# Side-chain replacements in a minibinder against a VCBS repeat-containing protein

The target is a VCBS repeat-containing protein from Bacteroidota.

Target sequence: MNKTLRLLPFFLLTIAACKAQNHEPSDFIPKGYAVFENYYGDLNNDGQEDCVVLIKKTDTANIVTNRFDQKVDRNRRGIIVLFKTAEGFRVADKNYDCFSSENEDGGVYFPPQLSVEINNEKLYLHYGHGRYGFWKYTFRFQNSNFELIGFDSSSNYGPIINKETSINFLTKKKLIKENTNENAEGGDEVFNETWGDVEIEHLIKLSDIKDFDELEMYDY

Starting binder sequence: MVDPDKLLHKLVYALRKAFAELGVDAEDALEFIDKILKDMGSNKMVEALNNGKPVKIRTKLKDGREVEIILVLKDRKVDYEVKDLTKQ

Predicted starting complex, target first:
Amino acid sequence: MNKTLRLLPFFLLTIAACKAQNHEPSDFIPKGYAVFENYYGDLNNDGQEDCVVLIKKTDTANIVTNRFDQKVDRNRRGIIVLFKTAEGFRVADKNYDCFSSENEDGGVYFPPQLSVEINNEKLYLHYGHGRYGFWKYTFRFQNSNFELIGFDSSSNYGPIINKETSINFLTKKKLIKENTNENAEGGDEVFNETWGDVEIEHLIKLSDIKDFDELEMYDY
Amino acid sequence: MVDPDKLLHKLVYALRKAFAELGVDAEDALEFIDKILKDMGSNKMVEALNNGKPVKIRTKLKDGREVEIILVLKDRKVDYEVKDLTKQ
């Protein structure tokens, strides 16, 4: 009979001695936060799989009752970028509160969807609004941080694309495509394209963004 | 002023909330919103809100109620009010 599993002090010491600090992505989650989602890919071109952790605050004061008598979690979300090392991971960049909660503005039918893609050493942060489009921010690791190199957005209604905006902060060009076919049903849009120049002295750092929902892209 | 692309998304969320308050199910709300954006012009609605002008939308629900939805931009958020015009 192994009721001596209550030898947790000995077992806990053994576990602590067997685990190196900073070995797993979960070792980097700050107090008062929980993992929301993990994503894997190579972000620094070293051939190793890095990890992007989306985190969510766990403050019970942000569990509120909406006007429909539903309990909703309004804790904000953040991001931690971890580079794979020989013995585990190290923090490459972080921003704990830059994303809205799952339930901002009520989320009555479905919440806006936050997701991450890692491709060609680029970090894509995508905020989907279902039938109504998306905005997407593209970051690359350079100058010891993640810097904003691109922005893409689409405004849709259903299958119909009303407007697309694309900003390349490296070439300093902006493209706006506006559908002129008022009878479009999806896939038959006719775009008017407008090109512009972007004025920027230095790239925005991921760690400096206070709120992606309030980040002003039209000023460029 | 709010980034026009982000304001459109905030506007749609406000419309979703307004239709939910009116008891419209999700599928019907999507149809109403798509028609509203097409008929009124989403760019014109965004421009009006960014210029401090309310956007007023009148529509007839499937249960026969005639309603007015009023959108306003306050403190960088889109607020809404709903009125049932059938009783008036």
């Amino acid at each position: 009979m192994n009721k001596t599993l209550r030898l947790l002090p000995f077992f806990l010491l053994t576990i602590a001695a067997c685990k190196a600090q900073n070995h797993e992505p979960s070792d980097f989650i700050p107090k008062g936060y929980a993992v929301f989602e993990n994503y894997y890919g190579d972000l620094n071109n070293d051939g190793q799989e890095d990890c992007v952790v989306l985190i969510k605050k766990t403050d019970t004061a942000n569990i509120v009752t909406n006007r429909f008598d539903q309990k909703v979690d309004r804790n904000r979300r953040g991001i931690i970028v971890l580079f794979k090392t020989a013995e585990g991971f190290r923090v490459a960049d972080k921003n704990y509160d830059c994303f809205s909660s799952e339930n901002e503005d009520g989320g009555v039918y479905f919440p806006p969807q936050l997701s991450v893609e890692i491709n060609n050493e680029k970090l894509y942060l995508h905020y989907g609004h279902g039938r109504y489009g998306f905005w997407k921010y593209t970051f690359r690791f350079q100058n010891s941080n993640f810097e904003l190199i691109g922005f893409d957005s689409s405004s849709n209604y259903g299958p119909i694309i009303n407007k697309e905006t694309s900003i390349n902060f490296l070439t300093k060009k902006k493209l706006i495509k506006e559908n002129t076919n008022e009878n479009a049903e999806g896939g038959d849009e006719v775009f008017n394209e407008t090109w512009g120049d972007v004025e920027i002295e230095h790239l925005i750092k991921l760690s400096d963004i206070k709120d992606f929902d309030e980040l002003e892209m039209y000023d460029y | 002023m709010v980034d026009p692309d982000k304001l459109l998304h905030k506007l749609v969320y406000a419309l979703r909330k307004a239709f939910a308050e009116l008891g419209v199910d999700a599928e019907d709300a999507l149809e109403f919103i798509d028609k509203i954006l097409k008929d009124m012009g989403s760019n014109k609605m965004v421009e009006a809100l960014n210029n401090g002008k309310p956007v007023k939308i009148r529509t007839k629900l499937k249960d026969g109620r005639e309603v007015e939805i009023i959108l306003v931009l306050k403190d960088r958020k889109v607020d809404y009010e709903v009125k049932d015009l059938t009783k008036q």

Every structure and every shift in binding described here comes from computation, and none has been checked by experiment.

1. Problem: The claim is that E21→I/L30→W improves on the running best, at present the starting binder. Agree or disagree? Solution: Disagree; it is predicted to bind worse. In the binder, E21 on helix 1 forms a salt bridge with target R67 and touches F68, while L30 on helix 2 rests against target R131 and Y132. The candidate cannot be placed reliably, so its contacts are unknown. Isoleucine cannot keep the charge pair and tryptophan may be too bulky, so either could be responsible.

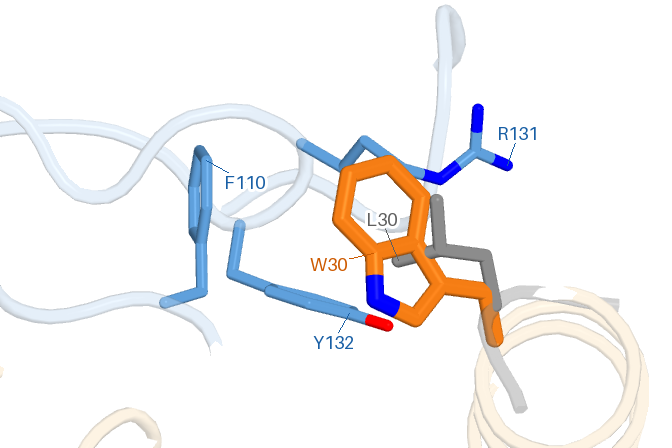
L30→W beside target F110, R131 and Y132, with the old side chain gray, the new one orange and target residues blue. Dashes in these pictures mark polar contacts in a single prediction; the text counts only contacts that most of the models share.

2. Problem: True or false: K38→N/R76→N binds less tightly than the running best. Solution: True, according to the prediction. Binder K38 lies against target Y157, and the binder's loop residue R76 pairs with target E214 and E216. No dependable binding arrangement emerges for the candidate. Short, neutral asparagines plausibly give up both the reach to the tyrosine and the attraction to the acidic loop.

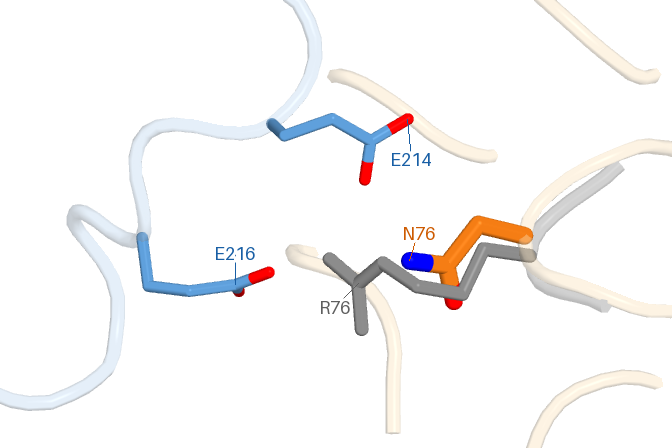
R76→N, overlaid on the earlier design's pose, near target E214 and E216.

3. Problem: Does A26→R/D34→N give the target a stronger partner than the running best? Solution: No, a weaker one is predicted. On binder helix 2, A26 touches target Y109 and D34 makes a salt bridge with target R131. The new contacts are uncertain, but arginine may crowd a site that fits alanine, and asparagine lacks the charge that complements R131.

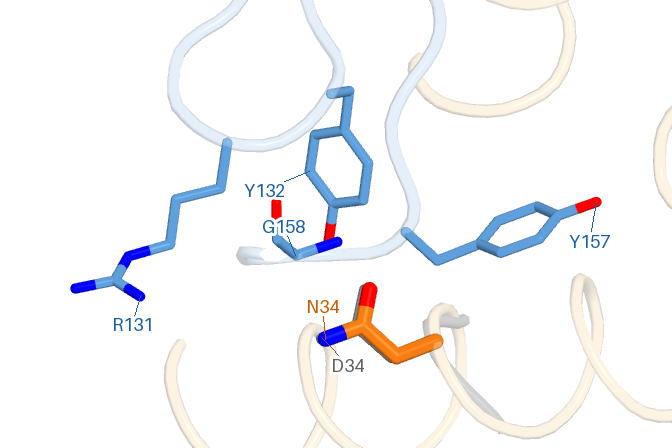
D34→N with target R131, Y132 and Y157.

4. Problem: Is binding lower or higher after M1→S/K6→I? Solution: Lower, as computed. Binder M1 touches target Y218. Binder K6 lies along target W135 and D213 and hydrogen-bonds to Y137 and the backbone of F212 and L215. Isoleucine's side chain can make none of those bonds, which is a likely explanation, though there is no trustworthy model of the new complex.

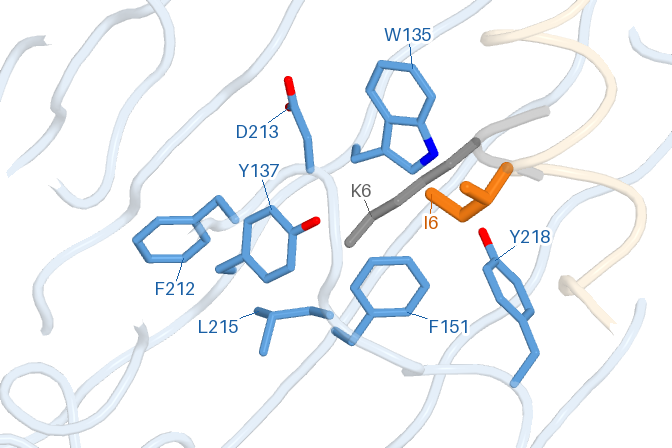
K6→I among target W135, Y137, F212, D213 and L215.

5. Problem: Would M1→Y/D34→T make this a weaker binder? Solution: Yes, it is expected to be weaker. The replacements alter the binder's contact with target Y218 and again remove the acid facing target R131. The lost salt bridge may matter, but the candidate's placement is unresolved and neither replacement is tested alone.

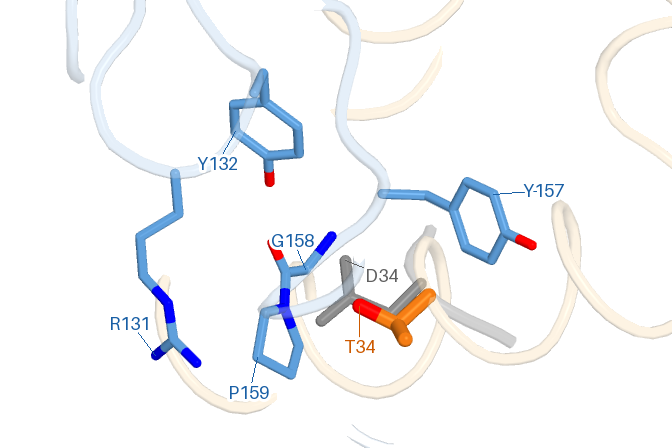
D34→T near target R131, Y132 and Y157.

6. Problem: R16→A/K17→E is said to bind better than the running best. Agree or disagree? Solution: Agree; predicted binding improves. Alanine at binder position 16 keeps arginine's contacts with target Y109 and F110. Position 17 exchanges a salt bridge with target D105 for contact with G106. Binder V12, Y13 and A20 also gain contacts with target F110, G106 and Y109, respectively. A smaller residue at 16 may let helix 1 settle closer to this aromatic loop, although the two effects cannot be separated. Both replacements are carried forward.

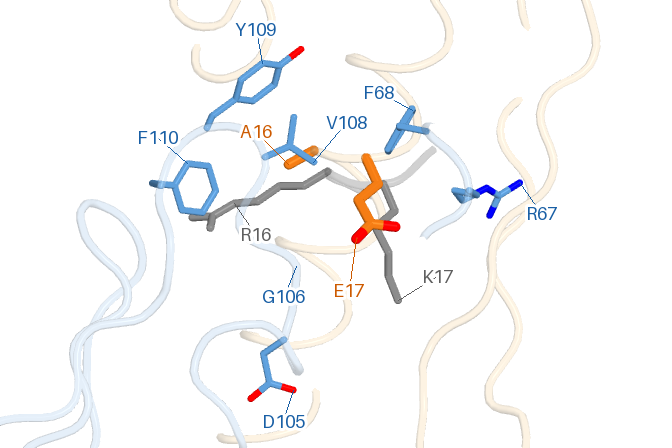
R16→A/K17→E facing target D105, G106, Y109 and F110.

7. Problem: True or false: K6→S/Y80→W holds the target less tightly than the running best. Solution: True; modelled binding weakens. Serine at binder position 6 still touches target W135 but loses the hydrogen bonds to Y137, F212 and L215. Tryptophan at binder position 80 stays against target R67 without tyrosine's hydrogen bond. Binder D3 and D5 lose hydrogen bonds too, suggesting that the long lysine helps secure the start of helix 1.

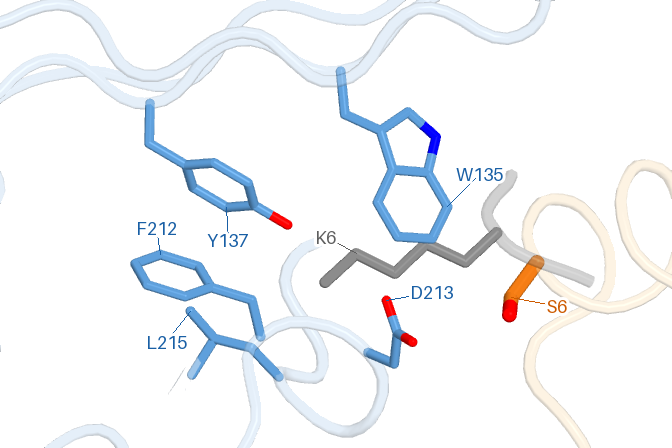
K6→S with target W135, Y137, F212 and L215.

8. Problem: Is M1→I/H9→Y a stronger partner for the target than the running best? Solution: No, it is predicted to be about equivalent. Binder position 1 leaves target Y218 and only grazes E216. At binder position 9, histidine's hydrogen bonds to target H129 and the Y132 backbone give way to tyrosine's bonds to the backbone of F134 and S154, with the new ring against H129, G133, F134 and W135. One polar ring seems able to stand in for another. The running best is unchanged.

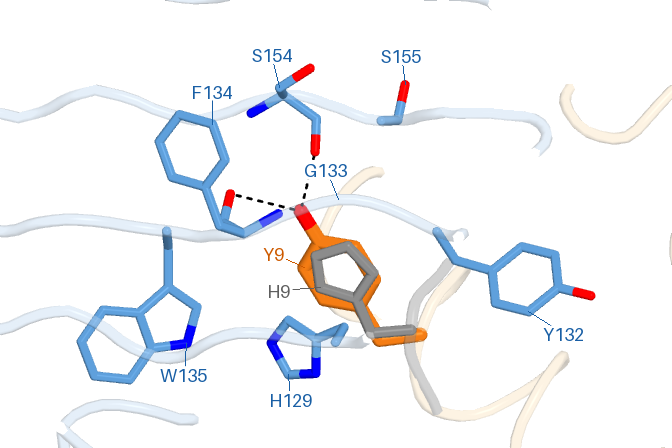
H9→Y among target H129, Y132, F134, W135 and S154.

9. Problem: Does binding fall or rise with K10→R/L37→D? Solution: It is predicted to fall. Binder K10 only skims target D213, whereas arginine bonds to that residue's backbone and pairs with E214. However, binder L37 sits against target Y132 and Y157, and aspartate keeps only Y157. Binder L30 also loses its side-on contact with target Y132, and binder S42 loses its hydrogen bonds. A charge in this aromatic patch probably costs more than arginine gains.

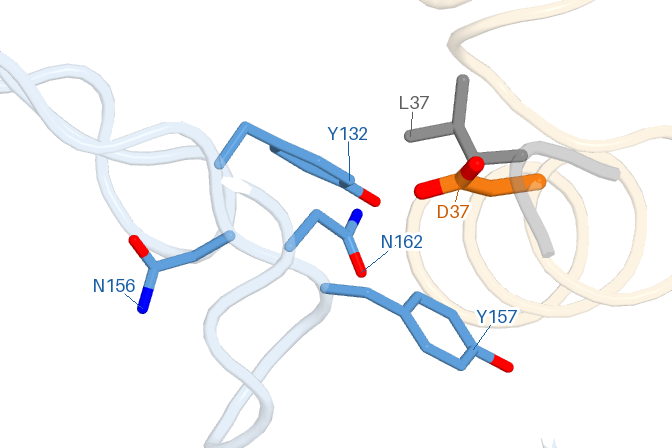
L37→D beside target Y132, Y157 and N162.

10. Problem: Does D39→N/S42→A weaken the binder? Solution: No, computed binding is about the same. Binder position 39 has no lasting target contact with either side chain. Alanine at binder position 42 still meets target Y157 but gives up serine's hydrogen bonds to Y157 and N162, so these appear dispensable. Neither replacement is kept.

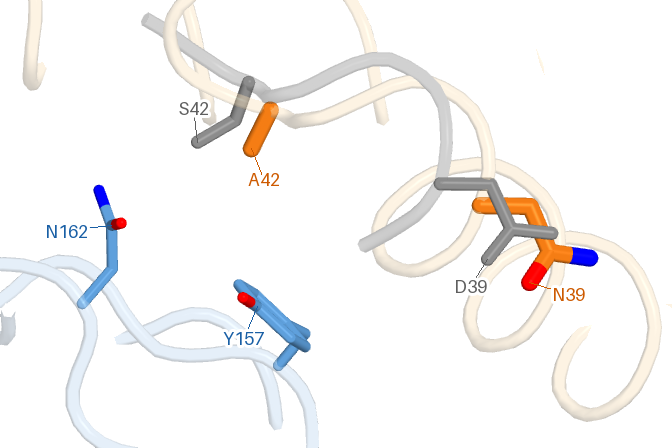
D39→N/S42→A with target Y157 and N162.

11. Problem: The claim is that A20→V/D34→E outperforms the running best. Agree or disagree? Solution: Disagree; its predicted binding is worse. Valine at binder position 20 still touches target F68, V108 and Y109, but the backbone hydrogen bond to Y109 disappears, and binder V12 and A16 lose target F110. Glutamate at binder position 34 preserves the salt bridge to target R131 but not aspartate's hydrogen bond and contact with Y132. Extra size at either site may disturb a close fit.

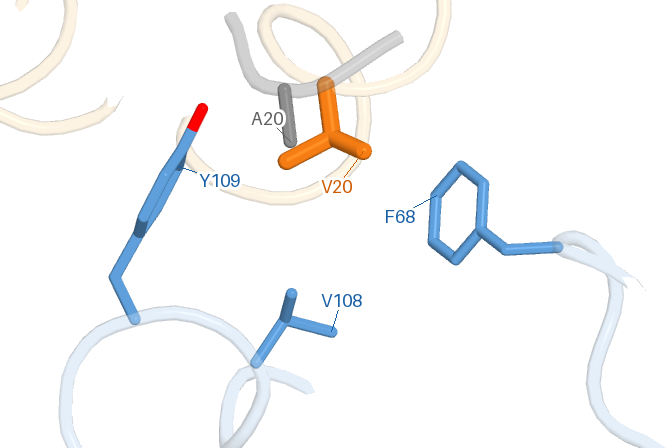
A20→V against target F68, V108 and Y109.

12. Problem: True or false: E17→V/A26→I binds less tightly than the running best. Solution: True; looser binding is expected. Binder position 17 shifts from target G106 to R67, while isoleucine at 26 touches target Y109 as alanine does. Binder H9 loses its hydrogen bond to target H129, and binder A20 loses target V108. The branched side chains may nudge helix 1 out of place.

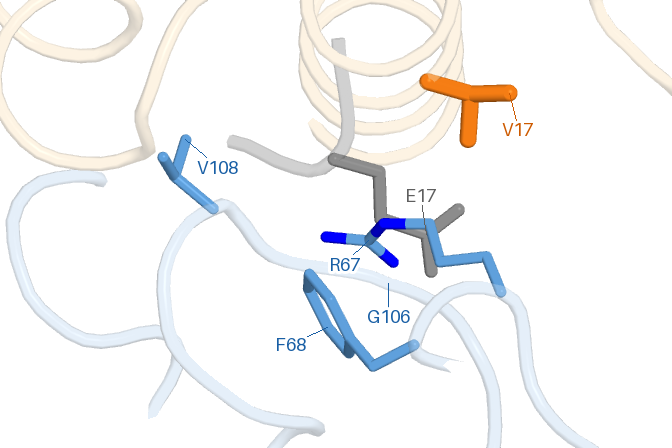
E17→V near target R67, F68, G106 and V108.

13. Problem: Does the target gain a stronger partner with L8→F/D25→S? Solution: Yes, a far stronger one is predicted. Leucine at binder position 8 touches target S155, whereas phenylalanine also reaches Y132 and Y157. Binder position 25 only brushes target Y109 before and after. Binder H9 gains a hydrogen bond and contact with target W135, while binder M1 loses target Y218 and binder D3 draws away from the like-charged target E216, giving up a backbone bond. The new ring meeting the tyrosines is the likeliest cause, though it is not tested alone. This candidate becomes the running best.

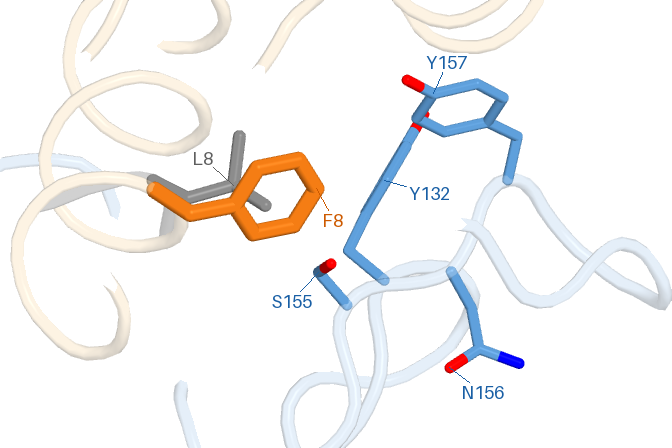
L8→F with target Y132, S155 and Y157.

14. Problem: Is binding lower or higher after D5→N/S42→P? Solution: Neither; it is modelled as essentially the same. Binder D5 pairs with target K163 and hydrogen-bonds to T165, while asparagine bonds instead to S153, S155 and the K163 backbone. Proline at binder position 42 touches target Y157 and N162 without serine's hydrogen bonds. The new polar contacts may offset those lost, and the running best stands.

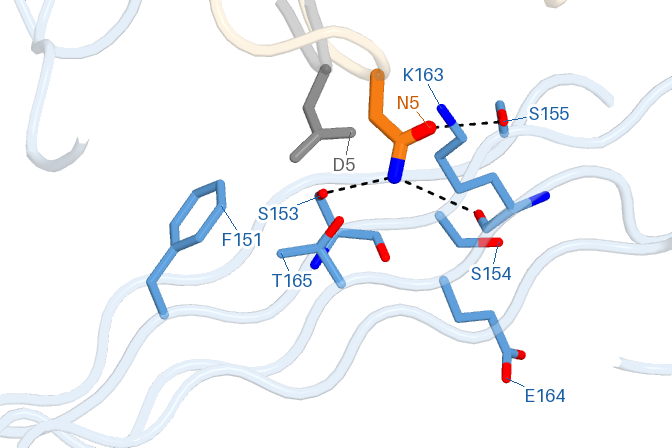
D5→N beside target S153, S155, K163 and T165.

15. Problem: Would H9→L/K38→F make a weaker binder than the running best? Solution: Yes, far weaker by prediction. Leucine at binder position 9 still touches target H129 and Y132 but loses W135 and histidine's hydrogen bonds. Phenylalanine at binder position 38 keeps target Y157 and adds E182. Since the candidate with tyrosine at 9 holds level, losing a hydrogen-bonding ring is a plausible cause, although position 38 may contribute.

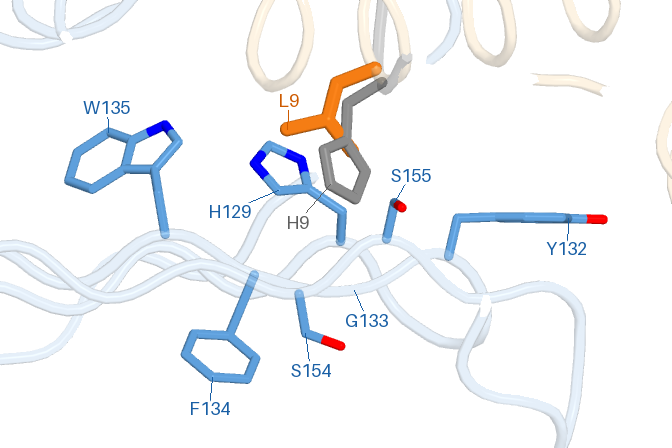
H9→L among target H129, Y132, F134 and W135.

The best design overall is candidate 13, which carries L8→F/R16→A/K17→E/D25→S and is predicted to bind far better than the start.

Final binder sequence: MVDPDKLFHKLVYALAEAFAELGVSAEDALEFIDKILKDMGSNKMVEALNNGKPVKIRTKLKDGREVEIILVLKDRKVDYEVKDLTKQ

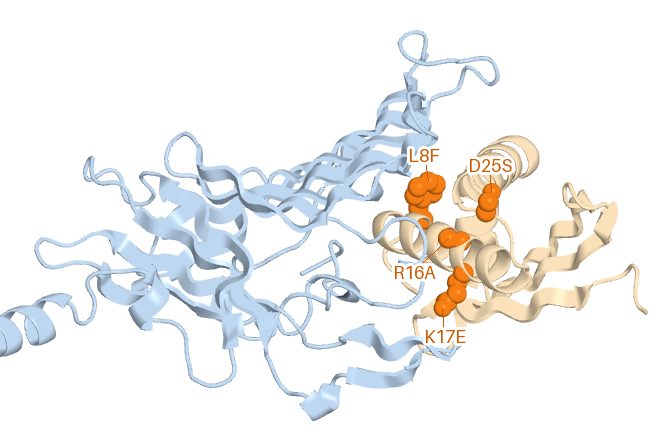
The whole final complex, with the target pale blue, the binder pale orange and side chains that differ from the start as orange spheres.

Because the replacements come in pairs, preferences at single positions are inferences. The predictions favor a binder whose helix 1 fits closely against the target's aromatic residues: phenylalanine at 8 for target Y132 and Y157, a hydrogen-bonding ring at 9 for target H129 and W135, and alanines at 16 and 20 for the loop around target Y109. They also favor lysine at 6, which reaches target Y137 and the nearby backbone.

On binder helix 2, the favored pattern is alanine at 26, leucines at 30 and 37, and aspartate at 34 for target R131 and Y132. Binder E21, K38, R76 and Y80 seem worth retaining, while positions 5, 39 and 42 tolerate the replacements tried. The predictions argue against added bulk at 20 or 26, a negative charge at 37, and side chains at 6 or 9 that forfeit the hydrogen bonds made there.